Single swaps in a nanobody against a Planctomycetia Ig-like domain protein

Target, a bacterial Ig-like domain-containing protein from Planctomycetia: MLISWKNCGALLSLLIVLQGCGGSNSPFDYVPVEGKITYEDGTPIEASKLKLVFDSQAPPIGDAHPRPGSVSVGANGEFKDVTSYKYADGLVPGKHKVSILYATDEEGNSLIPLEYTKGSTTPLVVDTNDSPFEIKVPKL

Starting nanobody, numbered sequentially along the chain: DVQLQESGGGLVQAGGSLRLSCAASGSTSSIDMMGWWRQAPGKEREFVARITSDGSTKLADSVKGRFTISIDSAENTLALQMNRLKPEDTAVYYCFAVAGLRYWGQGTQVTVSS

Backbone model:
């Protein structure tokens, strides 16, 4: 009976040490979001691959800065499972600048105006309160 | 970001051959397409060839049967083998890569003398 107590104590100490390293969470809240991206006429952007990046405008919490969200765009321009910290957790609440990656044809030409391809230049802004998003991009 | 460096340009007689190379550096794991465009003096830049990460190729009609595009995916080094060159192939050849965005090299001059 005394041997079982000593073995249980050692296992508990080891488990506590392992759990202490993995318990860190993001200081930000996340809200699931989804949406659709098309040209202004409602037609899909015809690229073999399309990805959105969402740059939060939320202020940092201490030294922590909000991570960008991202998602692969599916058929007909629909997207769900927007991910910032953990798979499909969505976005930090509030406004995000939206940039569009891989919007190219089979020859590498952009299918969209180039300002939409960078977080620093994109005019696209969405608010998490307006999900599901309807994102429209001008044709070239 | 991706940086591209072309090499292998030069002067060649009509009917000759050249091999262009393009070395990619930086965020190369994000590259899903590499290729070539060219620009002759006073003309718009025109598509030459591209290869996707799955090995699919596309060539412009004007170069089919004469040019071959290939990539060493382990080294991220693009090649363009140009055979049976014509004076009309005279241009600056630009390497490009798509890695979220399209990136360009500085270009390399190819001059085909008659």
């Amino acid at each position: 009976m005394l041997i079982s107590w000593k073995n249980c104590g050692a296992l508990l100490s080891l488990l506590i040490v392992l759990q202490g390293c993995g318990g860190s969470n993001s200081p930000f809240d996340y809200v699931p979001v989804e949406g659709k991206i098309t040209y202004e006429d409602g037609t899909p952007i015809e690229a073999s691959k399309l990805k959105l990046v969402f740059d939060s405008q939320a202020p940092p919490i201490g030294d922590a800065h909000p991570r960008p969200g991202s998602v692969s765009v599916g058929a007909n321009g629909e997207f769900k499972d927007v991910t910032s910290y953990k798979y499909a957790d969505g976005l930090v609440p509030g406004k995000h600048k939206v940039s569009i990656l891989y919007a190219t044809d089979e020859e590498g030409n952009s299918l969209i105006p180039l300002e939409y391809t960078k977080g620093s230049t994109t005019p696209l802004v969405v608010d998490t309160n307006d999900s599901p998003f309807e994102i429209k991009v001008p044709k070239l | 970001d991706v940086q591209l460096q072309e090499s292998g340009g030069g002067l060649v007689q009509a009917g000759g051959s050249l091999r262009l190379s393009c070395a990619a550096s930086g965020s190369t794991s994000s590259i899903d397409m590499m290729g070539w465009w060219r620009q002759a003096p006073g003309k718009e830049r025109e598509f030459v060839a591209r290869i996707t990460s799955d090995g699919s190729t596309k060539l412009a009609d004007s170069v089919k049967g004469r040019f071959t595009i290939s990539i060493d995916s382990a080294e991220n080094t693009l090649a363009l083998q140009m055979n049976r060159l014509k004076p009309e192939d005279t241009a600056v050849y630009y390497c490009f890569a798509v890695a979220g965005l399209r990136y360009w090299g500085q270009g390399t001059q190819v001059t085909v003398s008659s």

All structures and binding outcomes here were computed predictions, with no experiment behind them.

Candidate 1. Next to the parent sequence, the M33L variant was predicted to bind the target far worse. In CDR1, M33 had packed against target E106. Leucine did too, and binder D32 gained a salt bridge to target K49, so the contacts did not explain the drop. The starting design remained the parent.

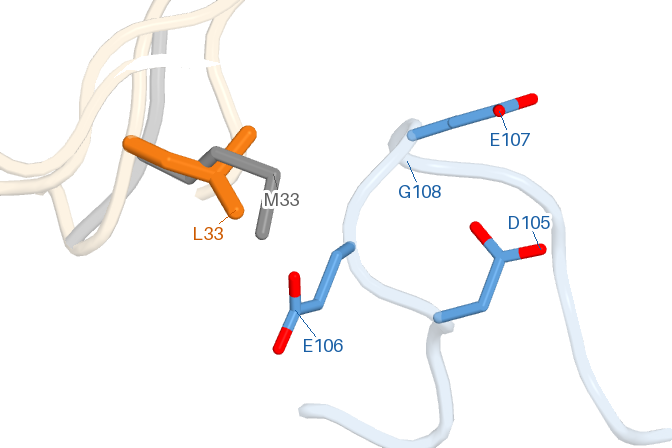
M33L beside target D105, E106, E107 and G108, with the old side chain gray, the new one orange and target residues blue. Only one of the repeated predictions is pictured each time, with dashes for its possible hydrogen bonds; a bond that most other predictions lack is treated as absent in the text.

Candidate 2. Relative to the parent sequence, G100D was modelled as a much poorer binder. G100, in CDR3, had made a backbone-to-backbone hydrogen bond with target Y102. With aspartate, the complex could not be placed reliably. Such a close main-chain approach may have left little room for a side chain.

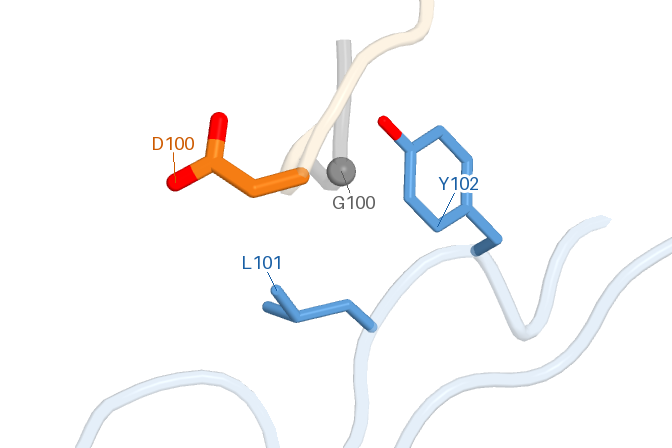
G100D, laid onto the parent's pose, near target L101 and Y102.

Candidate 3. Note on G100S: it sharply weakened predicted affinity. Serine only grazed target L101 and Y102, and the backbone bond to Y102 was gone. A new hydrogen bond from binder R102 to the backbone of target E107 did not compensate. Even a small, neutral side chain seemed too much here.

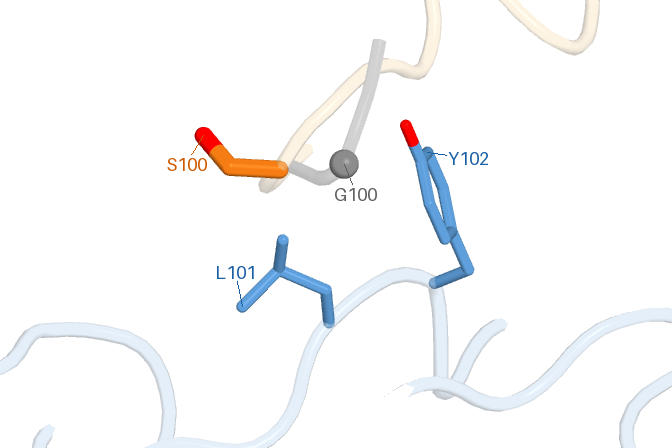
G100S near target L101 and Y102.

Candidate 4. Edited by G100R, the binder was expected to hold the target much less strongly. Arginine packed against target L101 in place of the Y102 backbone bond, and the binder shifted. Its own L101 came away from target T117 and K118. Binder D32 gained a salt bridge to target K49, and binder R102 a hydrogen bond to the target E107 backbone, but these apparently could not replace the original CDR3 fit.

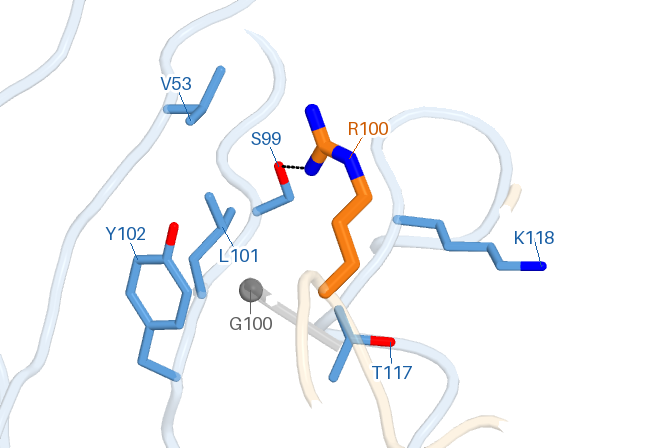
G100R with target V53, S99, L101, Y102, T117 and K118.

Candidate 5. For the binder carrying R102K, predicted association was strongly disfavored relative to the parent sequence. In CDR3, R102 had packed against and hydrogen-bonded to both target G108 and N109. Lysine kept the G108 contacts but lost N109. Positive charge alone seemed insufficient, perhaps because arginine's flat guanidinium group offers more surface and can donate hydrogen bonds in more directions.

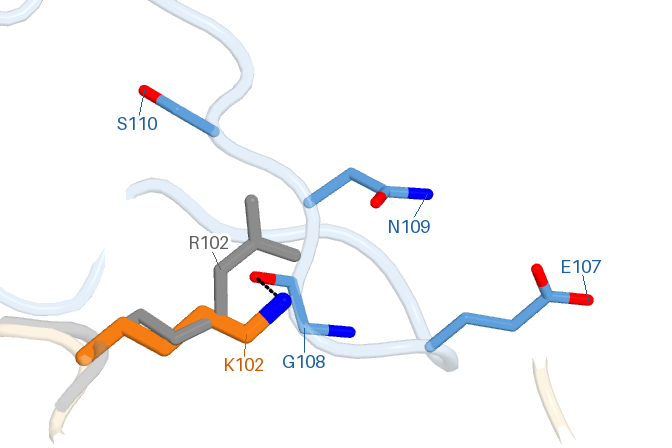
R102K beside target E107, G108, N109 and S110.

Candidate 6. After R50H, the binder likely bound far more loosely in the model. R50, in CDR2, had formed a salt bridge with target E106 and a hydrogen bond to its backbone. Histidine yielded no dependable binding arrangement. Shorter and mostly uncharged, it probably could not serve this acidic loop as arginine had.

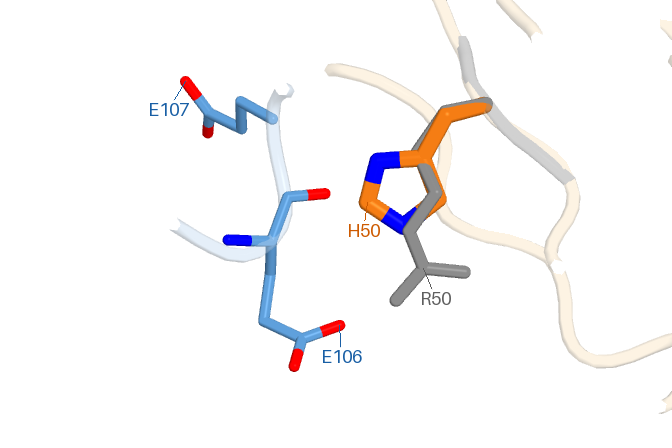
R50H, laid onto the parent's pose, near target E106 and E107.

Candidate 7. Next to the parent sequence, the D32R variant was computed to bind far worse. D32, in CDR1, had rested against target Y102. Arginine kept that contact and added a hydrogen bond to target S48, but brought its positive charge close to target K49. Repulsion plausibly outweighed the new bond.

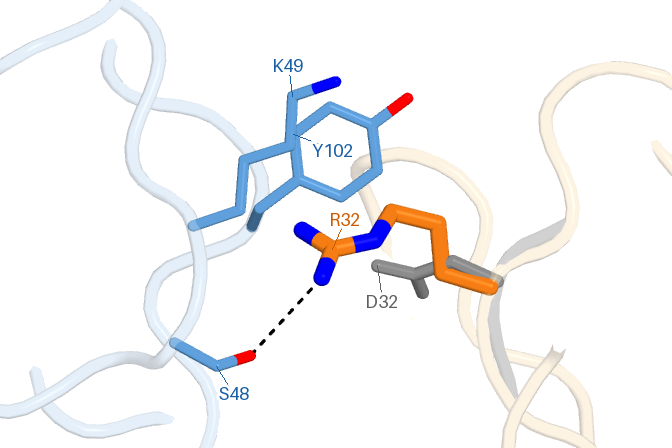
D32R with target S48, K49 and Y102.

Candidate 8. Relative to the parent sequence, V98L was predicted to bind better. Valine at this CDR3 position had packed against target T104 alone, whereas leucine reached Y102 as well. Binder R102 also settled against target T104, giving up its packing on G108 and its hydrogen bond to N109, and binder F96 lost contact with target E107. The longer side chain seemingly filled the space beside Y102 and T104 well enough to offset these losses. V98L was carried forward as the new parent sequence.

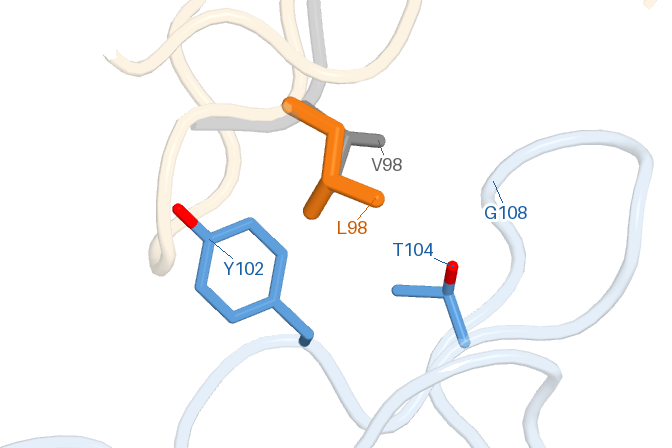
V98L beside target Y102, T104 and G108.

Candidate 9. Note on G100M: it greatly reduced predicted affinity. Where glycine had bonded to the backbone of target Y102, methionine left the placement of the binder uncertain. Acidic, small polar, basic and now hydrophobic replacements had all fared badly, suggesting that the position needed glycine's small size or backbone freedom.

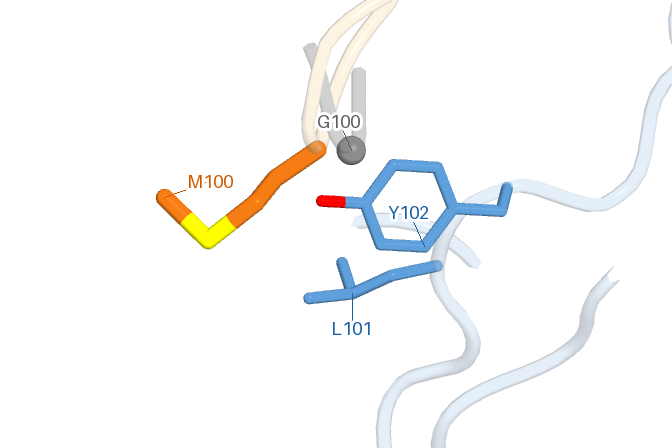
G100M near target L101 and Y102.

Candidate 10. Edited by L98N, the binder was expected to bind about as strongly as the parent sequence. Asparagine exchanged leucine's packing on target Y102 and T104 for a hydrogen bond to T104. Threonine has both a methyl and a hydroxyl, which may be why similarly sized nonpolar and polar partners both suited it. The parent kept leucine.

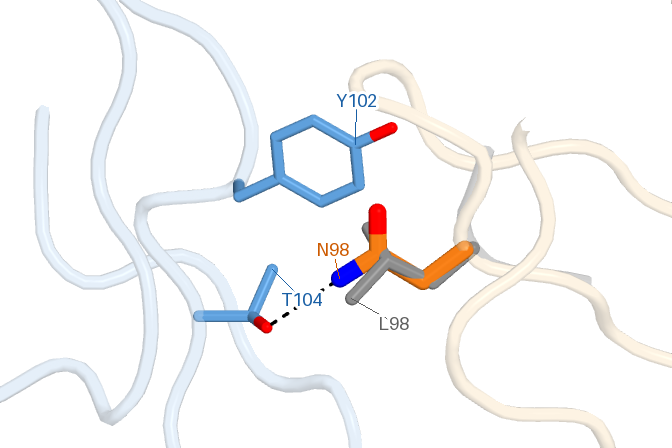
L98N beside target Y102 and T104.

Candidate 11. For the binder carrying M33N, modelled association was strongly disfavored relative to the parent sequence. Methionine had lain against target E106, but asparagine gave no trustworthy model of the complex. A short, polar side chain may have been unable to reproduce that packing.

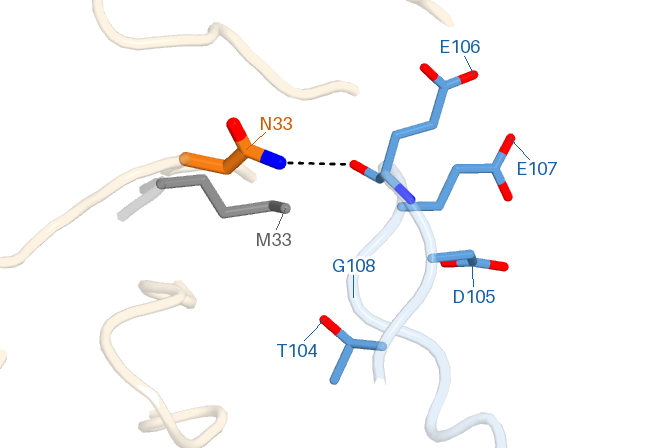
M33N with target T104, D105, E106, E107 and G108.

Candidate 12. After L98Y, predicted binding was much looser. Leucine had fitted against target Y102 and T104, while the tyrosine variant could not be positioned with confidence. A site that had accepted valine, leucine and asparagine was probably too tight for an aromatic ring.

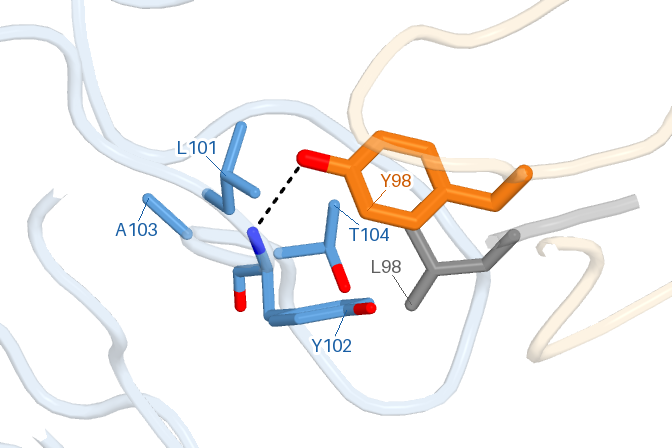
L98Y with target L101, Y102, A103 and T104.

Candidate 13. Next to the parent sequence, the M33Q variant was predicted to bind far worse. Glutamine, although close to methionine in length, only brushed target E106, E107 and G108 instead of packing on E106. Taken with leucine and asparagine, this suggested a need for a side chain at once long, unbranched and nonpolar.

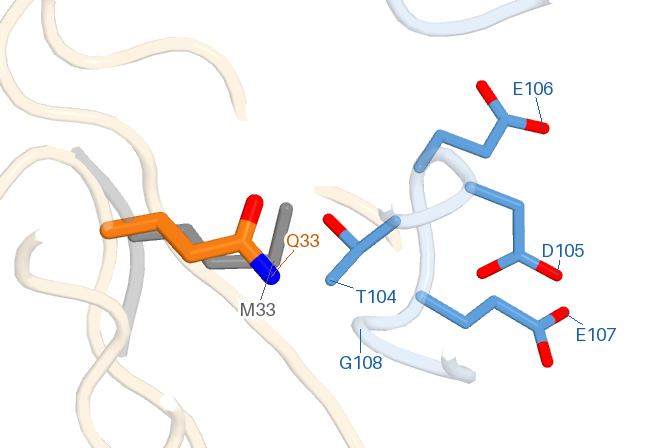
M33Q with target T104, D105, E106, E107 and G108.

Candidate 14. Relative to the parent sequence, R102I was modelled as a much weaker binder. In this parent, R102 packed on target T104 and hydrogen-bonded to the backbone of G108. Isoleucine packed against both but lost the bond. Since lysine had earlier kept that bond and still done poorly, arginine's combination of reach, shape and hydrogen bonding seemed to matter.

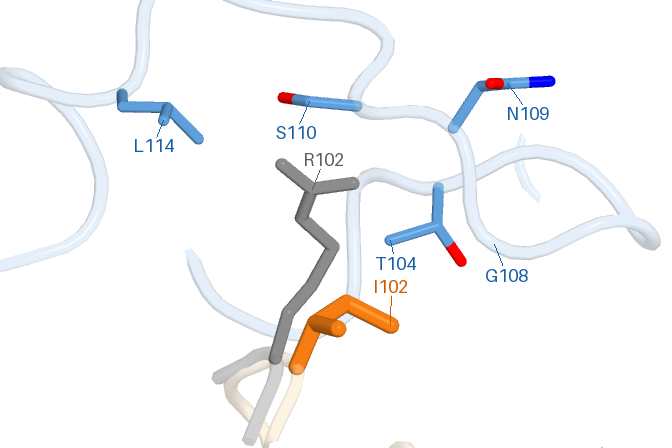
R102I with target T104, G108, N109, S110 and L114.

Candidate 15. Note on L101G: it severely weakened predicted affinity. The binder's L101, in CDR3, had packed against the target's L101, T117 and K118. Glycine made no lasting contact, and the binder sat differently on the target. The leucine probably acted as a nonpolar anchor that helped set its orientation.

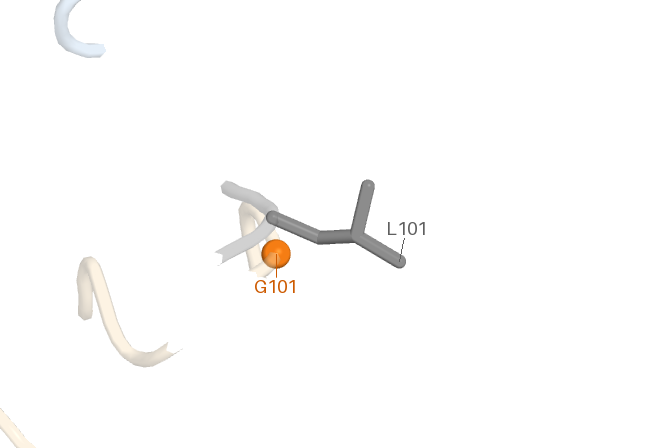
L101G, with the old binder laid onto the new pose and no target residue close enough to be drawn.

Candidate 16. Edited by D32S, the binder was expected to bind the target more strongly. In this parent, D32 packed on target Y102 and formed a salt bridge with K49. Serine kept the packing and gave up the bridge, so the contacts alone did not account for the gain. A small, neutral residue may have been easier to strip of water beside the tyrosine ring than either aspartate or arginine. D32S joined V98L in the parent sequence.

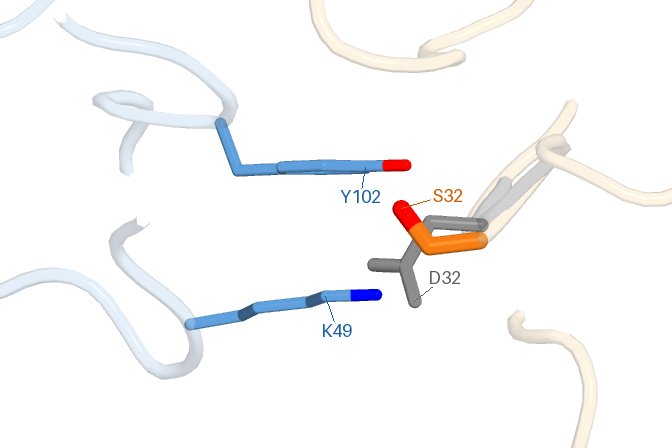
D32S beside target K49 and Y102.

Candidate 17. For the binder carrying R50Y, predicted association was strongly disfavored relative to the parent sequence. Here R50 hydrogen-bonded to the backbone of target E106, without the earlier salt bridge. Tyrosine, like histidine, produced no reliable complex. Neither ring seemed able to stand in for a long, flexible, positive side chain.

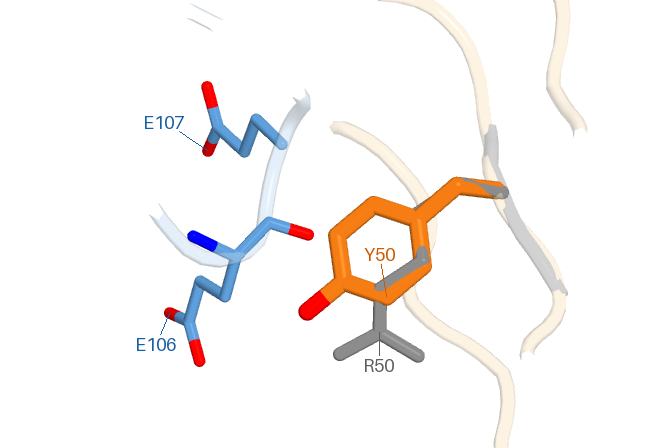
R50Y, laid onto the parent's pose, near target E106 and E107.

The best design carried D32S+V98L. Its predicted binding was far better than that of the starting nanobody, and its interface was modelled with confidence.

Final sequence: DVQLQESGGGLVQAGGSLRLSCAASGSTSSISMMGWWRQAPGKEREFVARITSDGSTKLADSVKGRFTISIDSAENTLALQMNRLKPEDTAVYYCFALAGLRYWGQGTQVTVSS

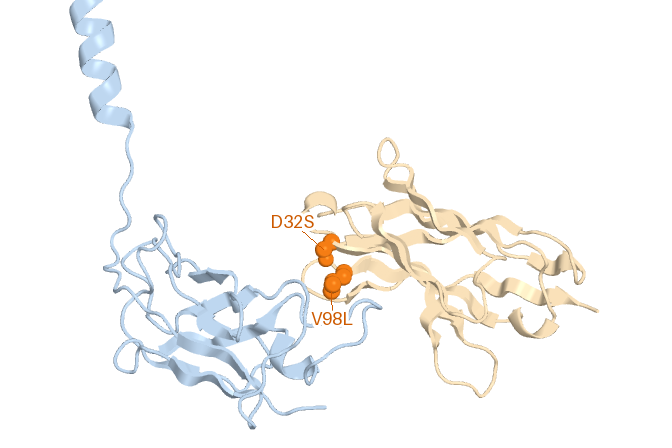
The whole final complex, with the target pale blue, the binder pale orange and the side chains that differ from the start shown as orange spheres.

The predictions favored a binder that gripped the target loop from Y102 to N109. Target Y102 took backbone hydrogen bonds from binder S30 and G100, and packing from S32 and L98. Glycine was preferred at binder position 100, a small neutral residue at 32, and a medium-sized one at 98, where leucine packed and asparagine hydrogen-bonded to similar effect. Binder L101 supplied a nonpolar anchor on target T117 and K118.

Further along the loop, the models favored methionine at binder position 33 against target E106, arginine at 50 for the E106 backbone, and arginine at 102 for target T104 and the G108 backbone. Binder K58 formed salt bridges with target E106 and E107, while binder W37, F47 and F96 lined the stretch from E107 to N109, though these four positions were never varied.

The predictions argued against every side chain tried at binder position 100, rings at 50 or 98, positive charge near target K49, and removal of the binder's L101 side chain. Even conservative swaps at 33 and 102 were costly, and an added salt bridge or hydrogen bond was no guarantee of better predicted binding.